# Editing a minibinder against a Nocardia Clp R domain-containing protein

The surface covered by the binder, on the Clp R domain-containing protein from Nocardia camponoti, ran from the target's N-terminal loop across several helices to a proline-rich loop. It mixed hydrophobic side chains with charged ones.

Target sequence: MYETFNESARTAVVAAQEHARELRSLRITPAHVLVGALAQPDQELTVTVLSAHGITRDGLLAELASLPQISEAEWEADEPVSARQRQVRAERVRDAKPLPPGEKPPVPFSRNAKRILELALYEAMRYSELDIGAQYLVLGILQVDDPATVAVLGGADVVEAAEAELRAALEAAA

Starting design, a 73-residue minibinder with three helices: RRRRRRRLLRLLSISPDLFEEWKEIVDTFVDYLEYYAKSGKYEDAFDFTPEEKEKEKKFRKKLKKALEELKKQ

The two are predicted to dock like this:
Amino acid sequence: MYETFNESARTAVVAAQEHARELRSLRITPAHVLVGALAQPDQELTVTVLSAHGITRDGLLAELASLPQISEAEWEADEPVSARQRQVRAERVRDAKPLPPGEKPPVPFSRNAKRILELALYEAMRYSELDIGAQYLVLGILQVDDPATVAVLGGADVVEAAEAELRAALEAAA
Amino acid sequence: RRRRRRRLLRLLSISPDLFEEWKEIVDTFVDYLEYYAKSGKYEDAFDFTPEEKEKEKKFRKKLKKALEELKKQ
């Protein structure tokens, strides 16, 4: 099992997949991951800080539920998937079994949702940690500048202020 | 945001191969979530092979060394 993501971070990402399937979203976005992260028991500080900026799990779910299904182009603002990444992915799924009857397929990650997983390591390292907790996913989400996510969160100024306060709170708790 | 981007660039300059290795680990993790999920049991997405676990173990050792080097600066 990959241990670099701790249990809360792994659970947050699984919850993001579950919510995206329930909502029939085209892609898992940073906003879906944020919904999952804000549900984690060890994230009371994160929940409190973001709530003060109008960012709540229930509010995010309501915003995501009210959106029509978004095209890949509208949700992705990033670089193309590299030829190497396509090669690695093909090799990993070559022997994948078909889904059992009645099972829903997984929702694919948007590029920016994958990028927050990448950035979460940088955030953990900034706090001298080897394990990525859900709070570091949240910092990645606030930093990635995904336009659709920024809009759902209330705009760039809100995101910037929430990020600054969350960082201050995490530093004070350390 | 410019300050955070500069911090990331400093980390990449110290251990550029480490961050590329991390991206490959994330791709593997995402691929498992996308293609190996069965019956809605996404905990199976974390049932990695011994080879993949060993790759992560070696990565975590490199990560710890990189963090120690950053503290010296």

All structures and outcomes here came from computer prediction, and none was measured in an experiment. Each variant was made from the best design so far and compared with it, and its edits were kept only if predicted binding was stronger. Edited positions belong to the binder, and the residues they touch belong to the target.

## Variant 1

The edits were W to Y at position 22 and E to Y at position 56. W22, in helix 2, lay against target T4, F5, E118, L121 and I132 and hydrogen-bonded to the backbone of L117 and E118. E56, in helix 3, touched Y2 and hydrogen-bonded to E3 and T4.

Predicted binding was much weaker. Y22 no longer reached T4 or F5, and Y56 rested on M1 and Y2 without hydrogen bonds. The smaller ring at 22 may have underfilled its pocket, though either edit could have contributed.

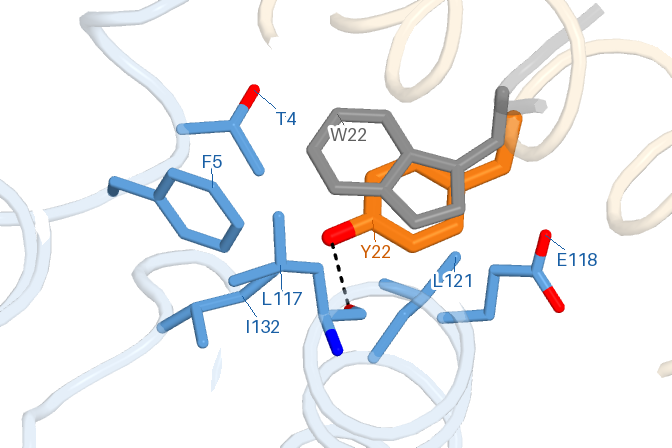
W to Y at position 22 near target T4, F5, L121 and I132, with the old side chain gray, the new one orange and target residues blue. Throughout, dashed lines are the polar contacts of just the one model drawn; only those that persist from model to model count as bonds in the text.

## Variant 2

This variant changed F to H at position 29, V to G at 30, Y to A at 42 and F to Y at 46. In helix 2, F29 touched target F5 and L117, and V30 touched F109. In the following loop, Y42 covered V14, Q17 and E18, while F46 covered M1, R10 and V14.

Predicted binding weakened. The binder shifted, H29 and A42 made no lasting contact, G30 only grazed F109, and Y46 moved to R92. Stripping away so much hydrophobic surface was the likely cost.

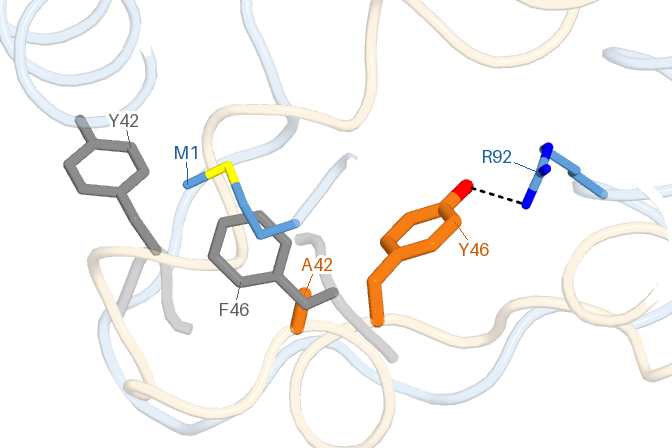
Y to A at position 42 and F to Y at 46, with target M1 and R92 and the old binder overlaid on the new pose.

## Variant 3

The edits were D to E at position 27 and R to L at position 60. D27 formed a salt bridge with target K114, close to the like-charged E118. R60, in helix 3, hydrogen-bonded to T4 and paired with D131.

The variant had weaker predicted binding. E27 merely brushed Q85, and L60 leaned on T4. Both salt bridges were gone, a plausible cause.

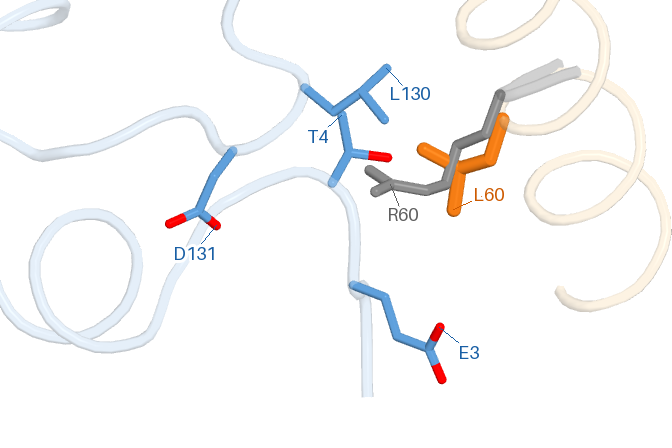
R to L at position 60, beside target E3, T4, L130 and D131.

## Variant 4

L became W at position 11, and W became V at position 22. L11, in helix 1, touched target Y122 and M125, while W22 filled the pocket between F5 and L121.

Predicted binding fell. W11 held only M125. V22 touched E118, L121 and Y122, but lost T4, F5, I132 and the backbone hydrogen bonds. Valine was probably too short for the pocket and had no side-chain donor.

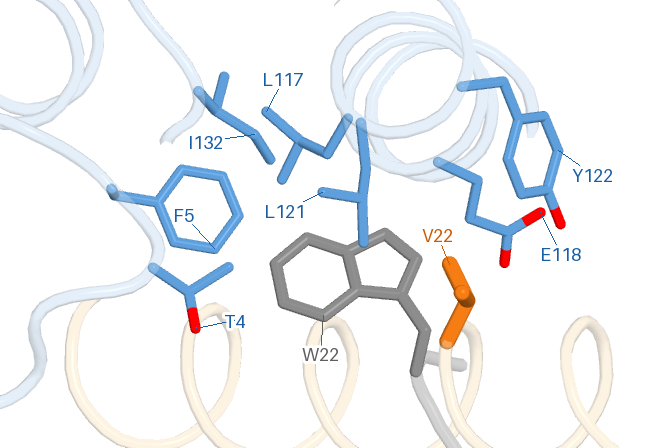
W to V at position 22, among target F5, L117, E118, L121 and I132.

## Variant 5

The edits were E to D at position 34 and F to D at position 59. E34, in helix 2, paired with target R89, lay against P106, P108 and F109, and hydrogen-bonded to the F109 backbone. F59, in helix 3, hardly touched L121.

Predicted binding was far weaker. The binder could not be placed reliably, so no new contacts could be read. Aspartate may have been too short at 34, or a charge at 59 may have disturbed the binder's own packing.

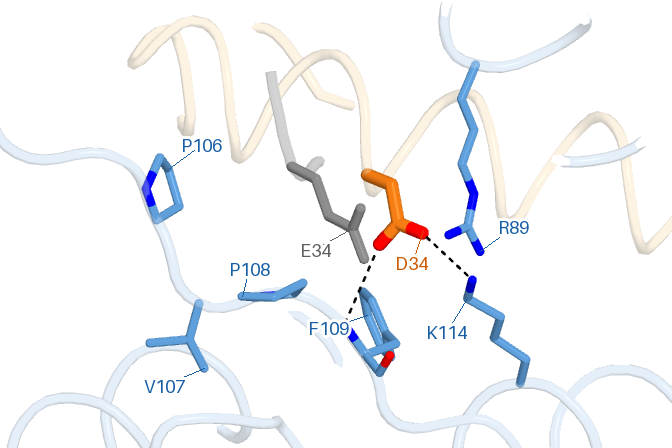
E to D at position 34, with target R89, P106, P108 and F109.

## Variant 6

Two loop residues changed, R to E at position 4 and F to W at position 46. R4 touched target Y122 and Q143 and paired with E163, but sat near the positive R126 and R167. F46 covered M1, R10 and V14.

Predicted binding was essentially unchanged. E4 paired with R126 and hydrogen-bonded to Q143, apparently trading one salt bridge for another. W46 kept the partners of F46.

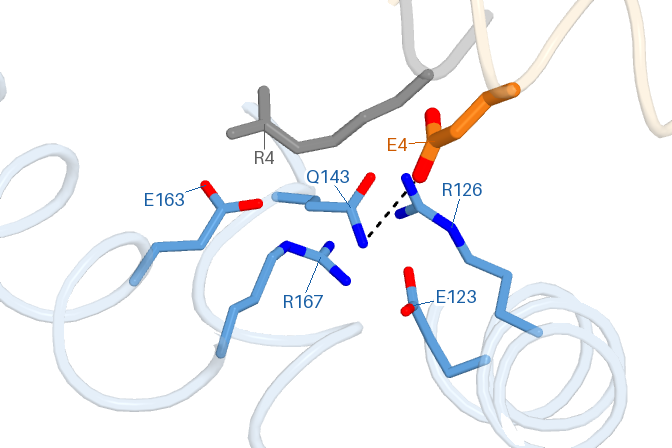
R to E at position 4, near target R126, Q143, E163 and R167.

## Variant 7

The edits, both in helix 2, were Y to D at position 36 and A to V at position 37. Y36 touched target A96, and A37 had no regular partner.

Predicted binding stayed about level. D36 lost contact, while V37 reached L99 and P106, so the loss and gain may have cancelled.

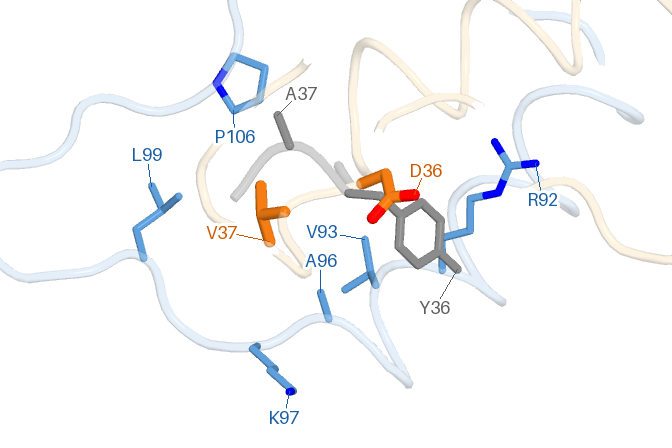
Y to D at position 36 and A to V at 37, near target A96, L99 and P106.

## Variant 8

This variant changed Y to E at position 32, G to N at 40, E to I at 56 and K to Y at 64. Y32 lay against and hydrogen-bonded to target R92, and G40 grazed E103. E56 bonded to E3 and T4, and K64 touched L130.

Predicted binding came out weaker. The binder shifted, E32 had no partner, and I56 scarcely reached T4. N40 bonded to R21 and E103, and Y64 kept L130. The losses at R92 and the target's N-terminus perhaps outweighed the new bonds.

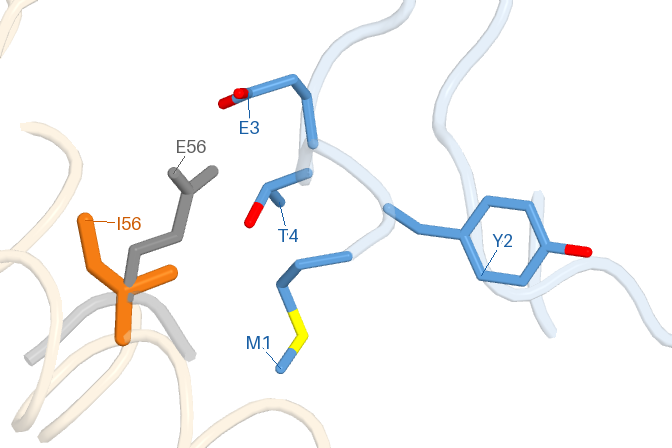
E to I at position 56, beside target M1, Y2, E3 and T4.

## Variant 9

The edits were W to M at position 22, V to Y at 26, F to I at 46 and A to M at 66. W22 occupied its pocket, with V26 alongside on target L117 and E118. F46 covered M1, R10 and V14, and A66 brushed M125.

Predicted binding dropped sharply, and no dependable arrangement of the complex emerged. Losing the tryptophan while crowding the next helical turn was one possible reason.

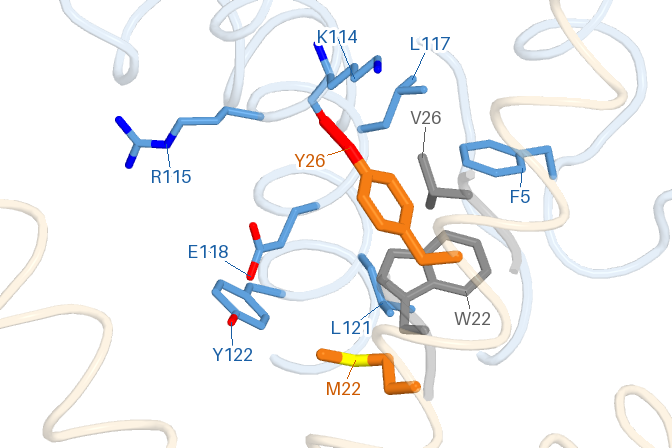
W to M at position 22 and V to Y at 26, with target F5, L117, E118 and L121.

## Variant 10

This variant changed K to R at position 23, Y to F at 35, G to F at 40 and R to F at 60. K23 touched target E118, Y35 touched R89, G40 grazed E103, and R60 bonded to T4 and D131.

The result was weaker predicted binding. R23 paired with E118 but approached the positive R115. F35 touched R92 and V93, F40 touched E103, and F60 lay on T4, L121 and L130. As in variant 3, hydrophobic packing at 60 seemed a poor substitute for arginine's polar bonds.

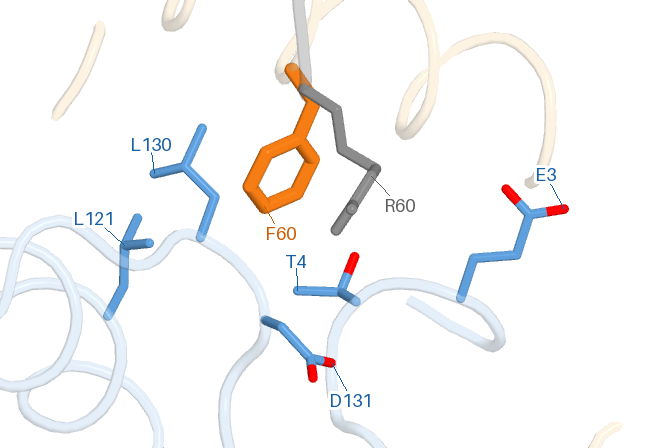
R to F at position 60, near target T4, L121, L130 and D131.

## Variant 11

The edits were E to D at position 24, I to L at 25, S to G at 39 and L to V at 67. E24 had no partner, I25 touched target Y2, and S39 brushed E103. L67, late in helix 3, covered M125, S128 and L130.

Predicted binding hardly moved. L25 kept Y2 and added a backbone hydrogen bond, V67 kept the same partners, and D24 and G39 stayed off the target. These mild swaps seemed to preserve the fit.

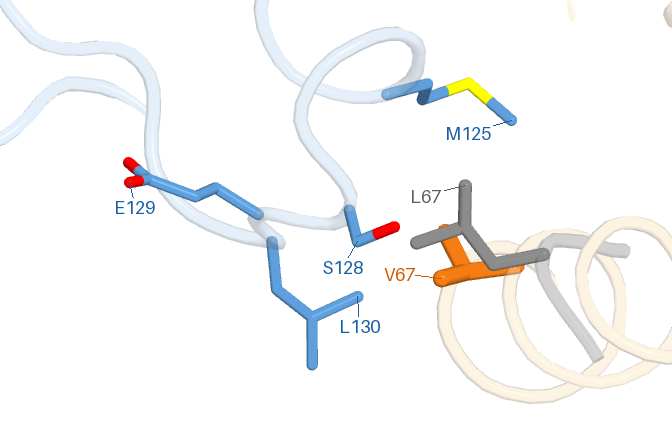
L to V at position 67, with target M125, S128 and L130.

## Variant 12

Both edits lay in helix 3, E to V at position 52 and F to D at position 59. E52 formed a salt bridge with target R92, and F59 only skimmed L121.

Predicted binding was much weaker. V52 lost R92, D59 grazed Y2, and binder W22, R60 and L63 each lost an interaction. Both variants carrying D59 fared very poorly, suggesting that F59 supported the binder's fold, although this edit was never tested alone.

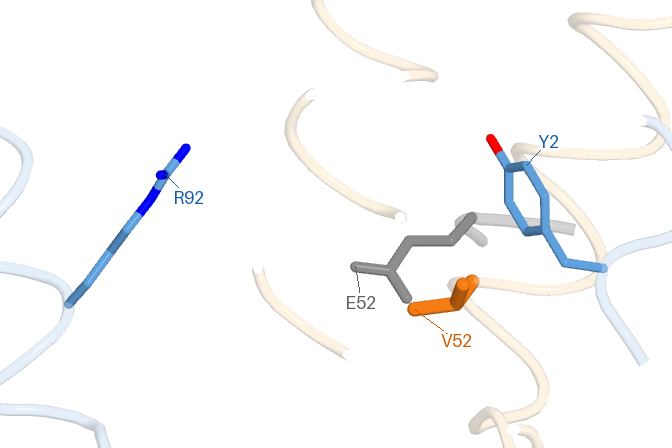
E to V at position 52, with target Y2 and R92.

## Variant 13

This variant changed F to L at position 19, V to I at 30, F to Y at 46 and E to L at 52. F19 had no lasting partner, V30 touched target F109, F46 covered M1, R10 and V14, and E52 paired with R92.

Predicted binding declined. L19 reached Y122, and I30 added K114 and L117, but Y46 kept only R10 and L52 lost R92. The missing salt bridge and poorer packing at 46 were plausible causes.

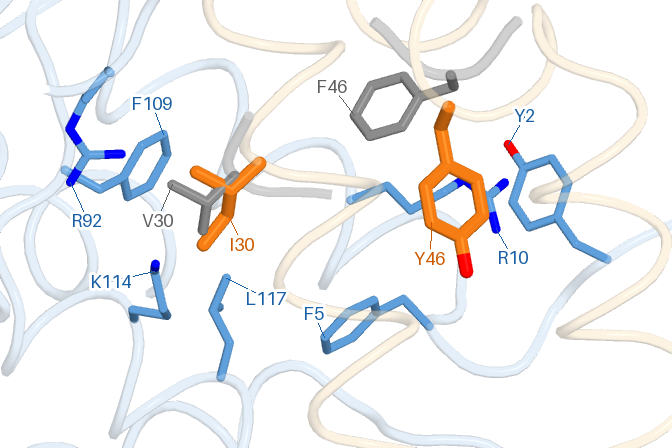
F to Y at position 46 and V to I at 30, with target R10, F109, K114 and L117.

## Variant 14

The edits, both in helix 2, were L to V at position 33 and Y to I at position 35. L33 touched target V13 and F109, and Y35 touched R89.

Predicted binding was stronger, and this became the best design so far. V33 kept its partners and added Q17, while I35 kept R89 and added V93. Compact branched side chains may have let the helix settle closer, though their separate contributions were unknown.

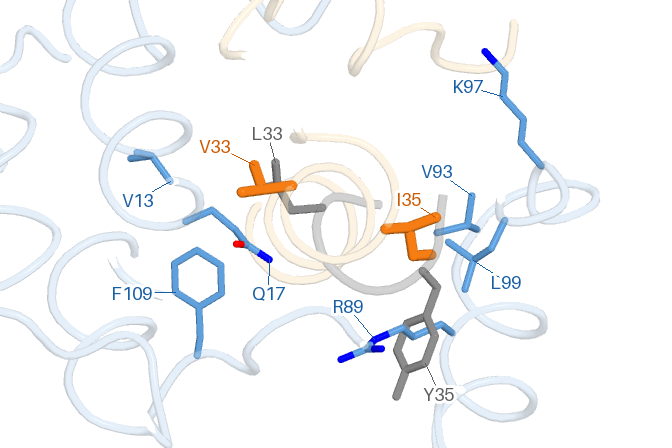
L to V at position 33 and Y to I at 35, among target V13, Q17, R89, V93 and F109.

## Variant 15

This variant changed R to D at position 5, K to P at 38, G to K at 40 and E to Q at 56. R5, in the opening loop, sat near the positive target R115. K38 grazed E18, P100 and E103, the G40 backbone bonded to E18, and E56 bonded to E3 and T4.

Predicted binding strengthened, and all four edits joined the best design so far. The binder shifted. D5 hydrogen-bonded to Y122 and paired with R126, and P38 nestled against Q17, R21 and P106. K40 had no partner, and Q56 only brushed Y2 and E3. Better charge matching at 5 and snug packing at 38 were the likeliest gains, and the hydrogen bonds of E56 appeared dispensable.

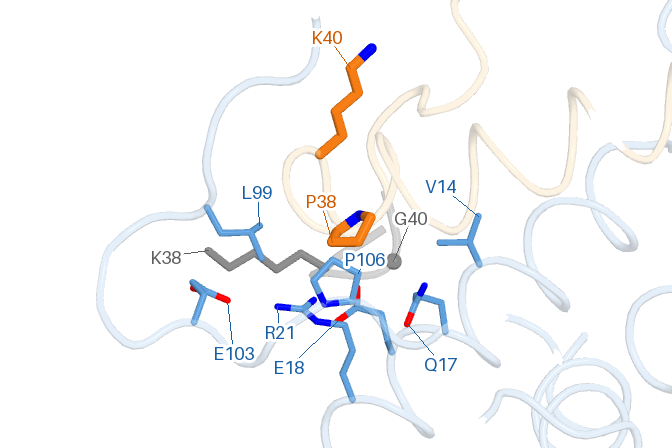
K to P at position 38 and G to K at 40, near target Q17, E18, R21 and P106.

## Variant 16

The edits were A to P at position 37, S to P at 39, K to G at 53 and L to M at 67. A37 touched target V14, S39 skimmed K97 and L99, K53 had no partner, and L67 covered M125, S128 and L130.

Predicted binding was weaker. P39 took over V14 from position 37, G53 stayed off the target, and M67 kept its partners. Binder Y36 lost R92 and A96, so three consecutive prolines may have distorted the end of helix 2.

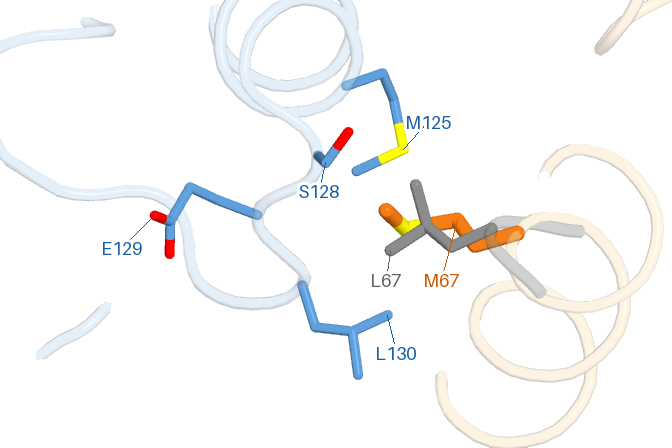
L to M at position 67, with target M125, S128 and L130.

## Variant 17

This variant changed K to N at position 23, E to V at 34, R to I at 60 and K to F at 64. K23 touched target E118, and K64 touched L130. E34 bonded to R89 and the F109 backbone, and R60 to D131 and the E3 backbone.

Predicted binding weakened. N23 barely reached E118, V34 kept only F109, I60 lay on Y2 and T4, and F64 kept L130. The lost salt bridges and hydrogen bonds at 34 and 60 probably mattered most.

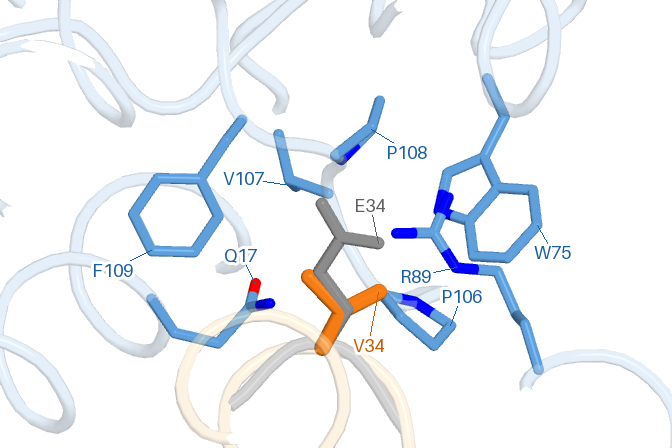
E to V at position 34, near target R89, P108 and F109.

## Variant 18

The edits were R to M at position 1, D to R at 5, P to K at 38 and Q to D at 56. R1 paired with target D145, and D5 bonded to Y122 and R126. P38 sat against Q17, R21 and P106, and Q56 brushed Y2 and E3.

Weaker binding was predicted. M1 and R5 of the binder had no partners, and K38 touched only L99, although D56 restored hydrogen bonds to E3 and T4. This supported, without isolating, the value of D5 and P38.

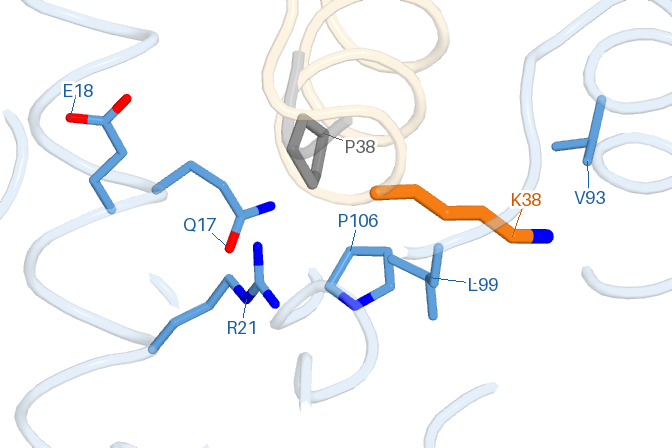
P to K at position 38, with target Q17, R21, L99 and P106.

## What this target wants from a binder

The best design overall was variant 15, which also carried the edits of variant 14. Its interface was modelled with confidence, and its predicted binding was much stronger than that of the starting design.

Final sequence: RRRRDRRLLRLLSISPDLFEEWKEIVDTFVDYVEIYAPSKKYEDAFDFTPEEKEKQKKFRKKLKKALEELKKQ

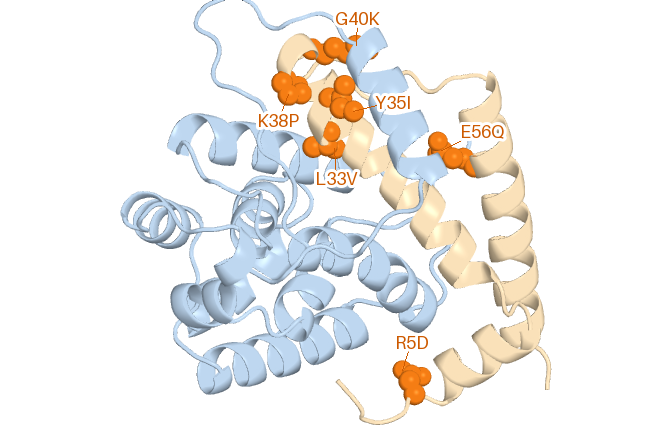
The final complex, with the target pale blue, the binder pale orange and side chains that differ from the start as orange spheres.

Because edits always came in groups, each preference is an inference. The predictions favored tryptophan at binder position 22, filling the pocket of target F5, L121 and I132 and bonding to the backbone beside it. Along helix 2 they favored hydrophobic V26, F29 and V30 against target L117 and F109, compact V33 and I35, and proline at 38. Phenylalanine or tryptophan suited position 46, over target R10 and V14, and leucine or valine suited 67, over M125 and L130.

Around this packing, the predictions favored matched charges: binder D5 with target R126, E34 with R89, E52 with R92, and R60 with D131. They disfavored variants that shrank W22, shortened E34, put hydrophobic residues at 34, 52 or 60, placed aspartate at 59, or flanked P38 with more prolines.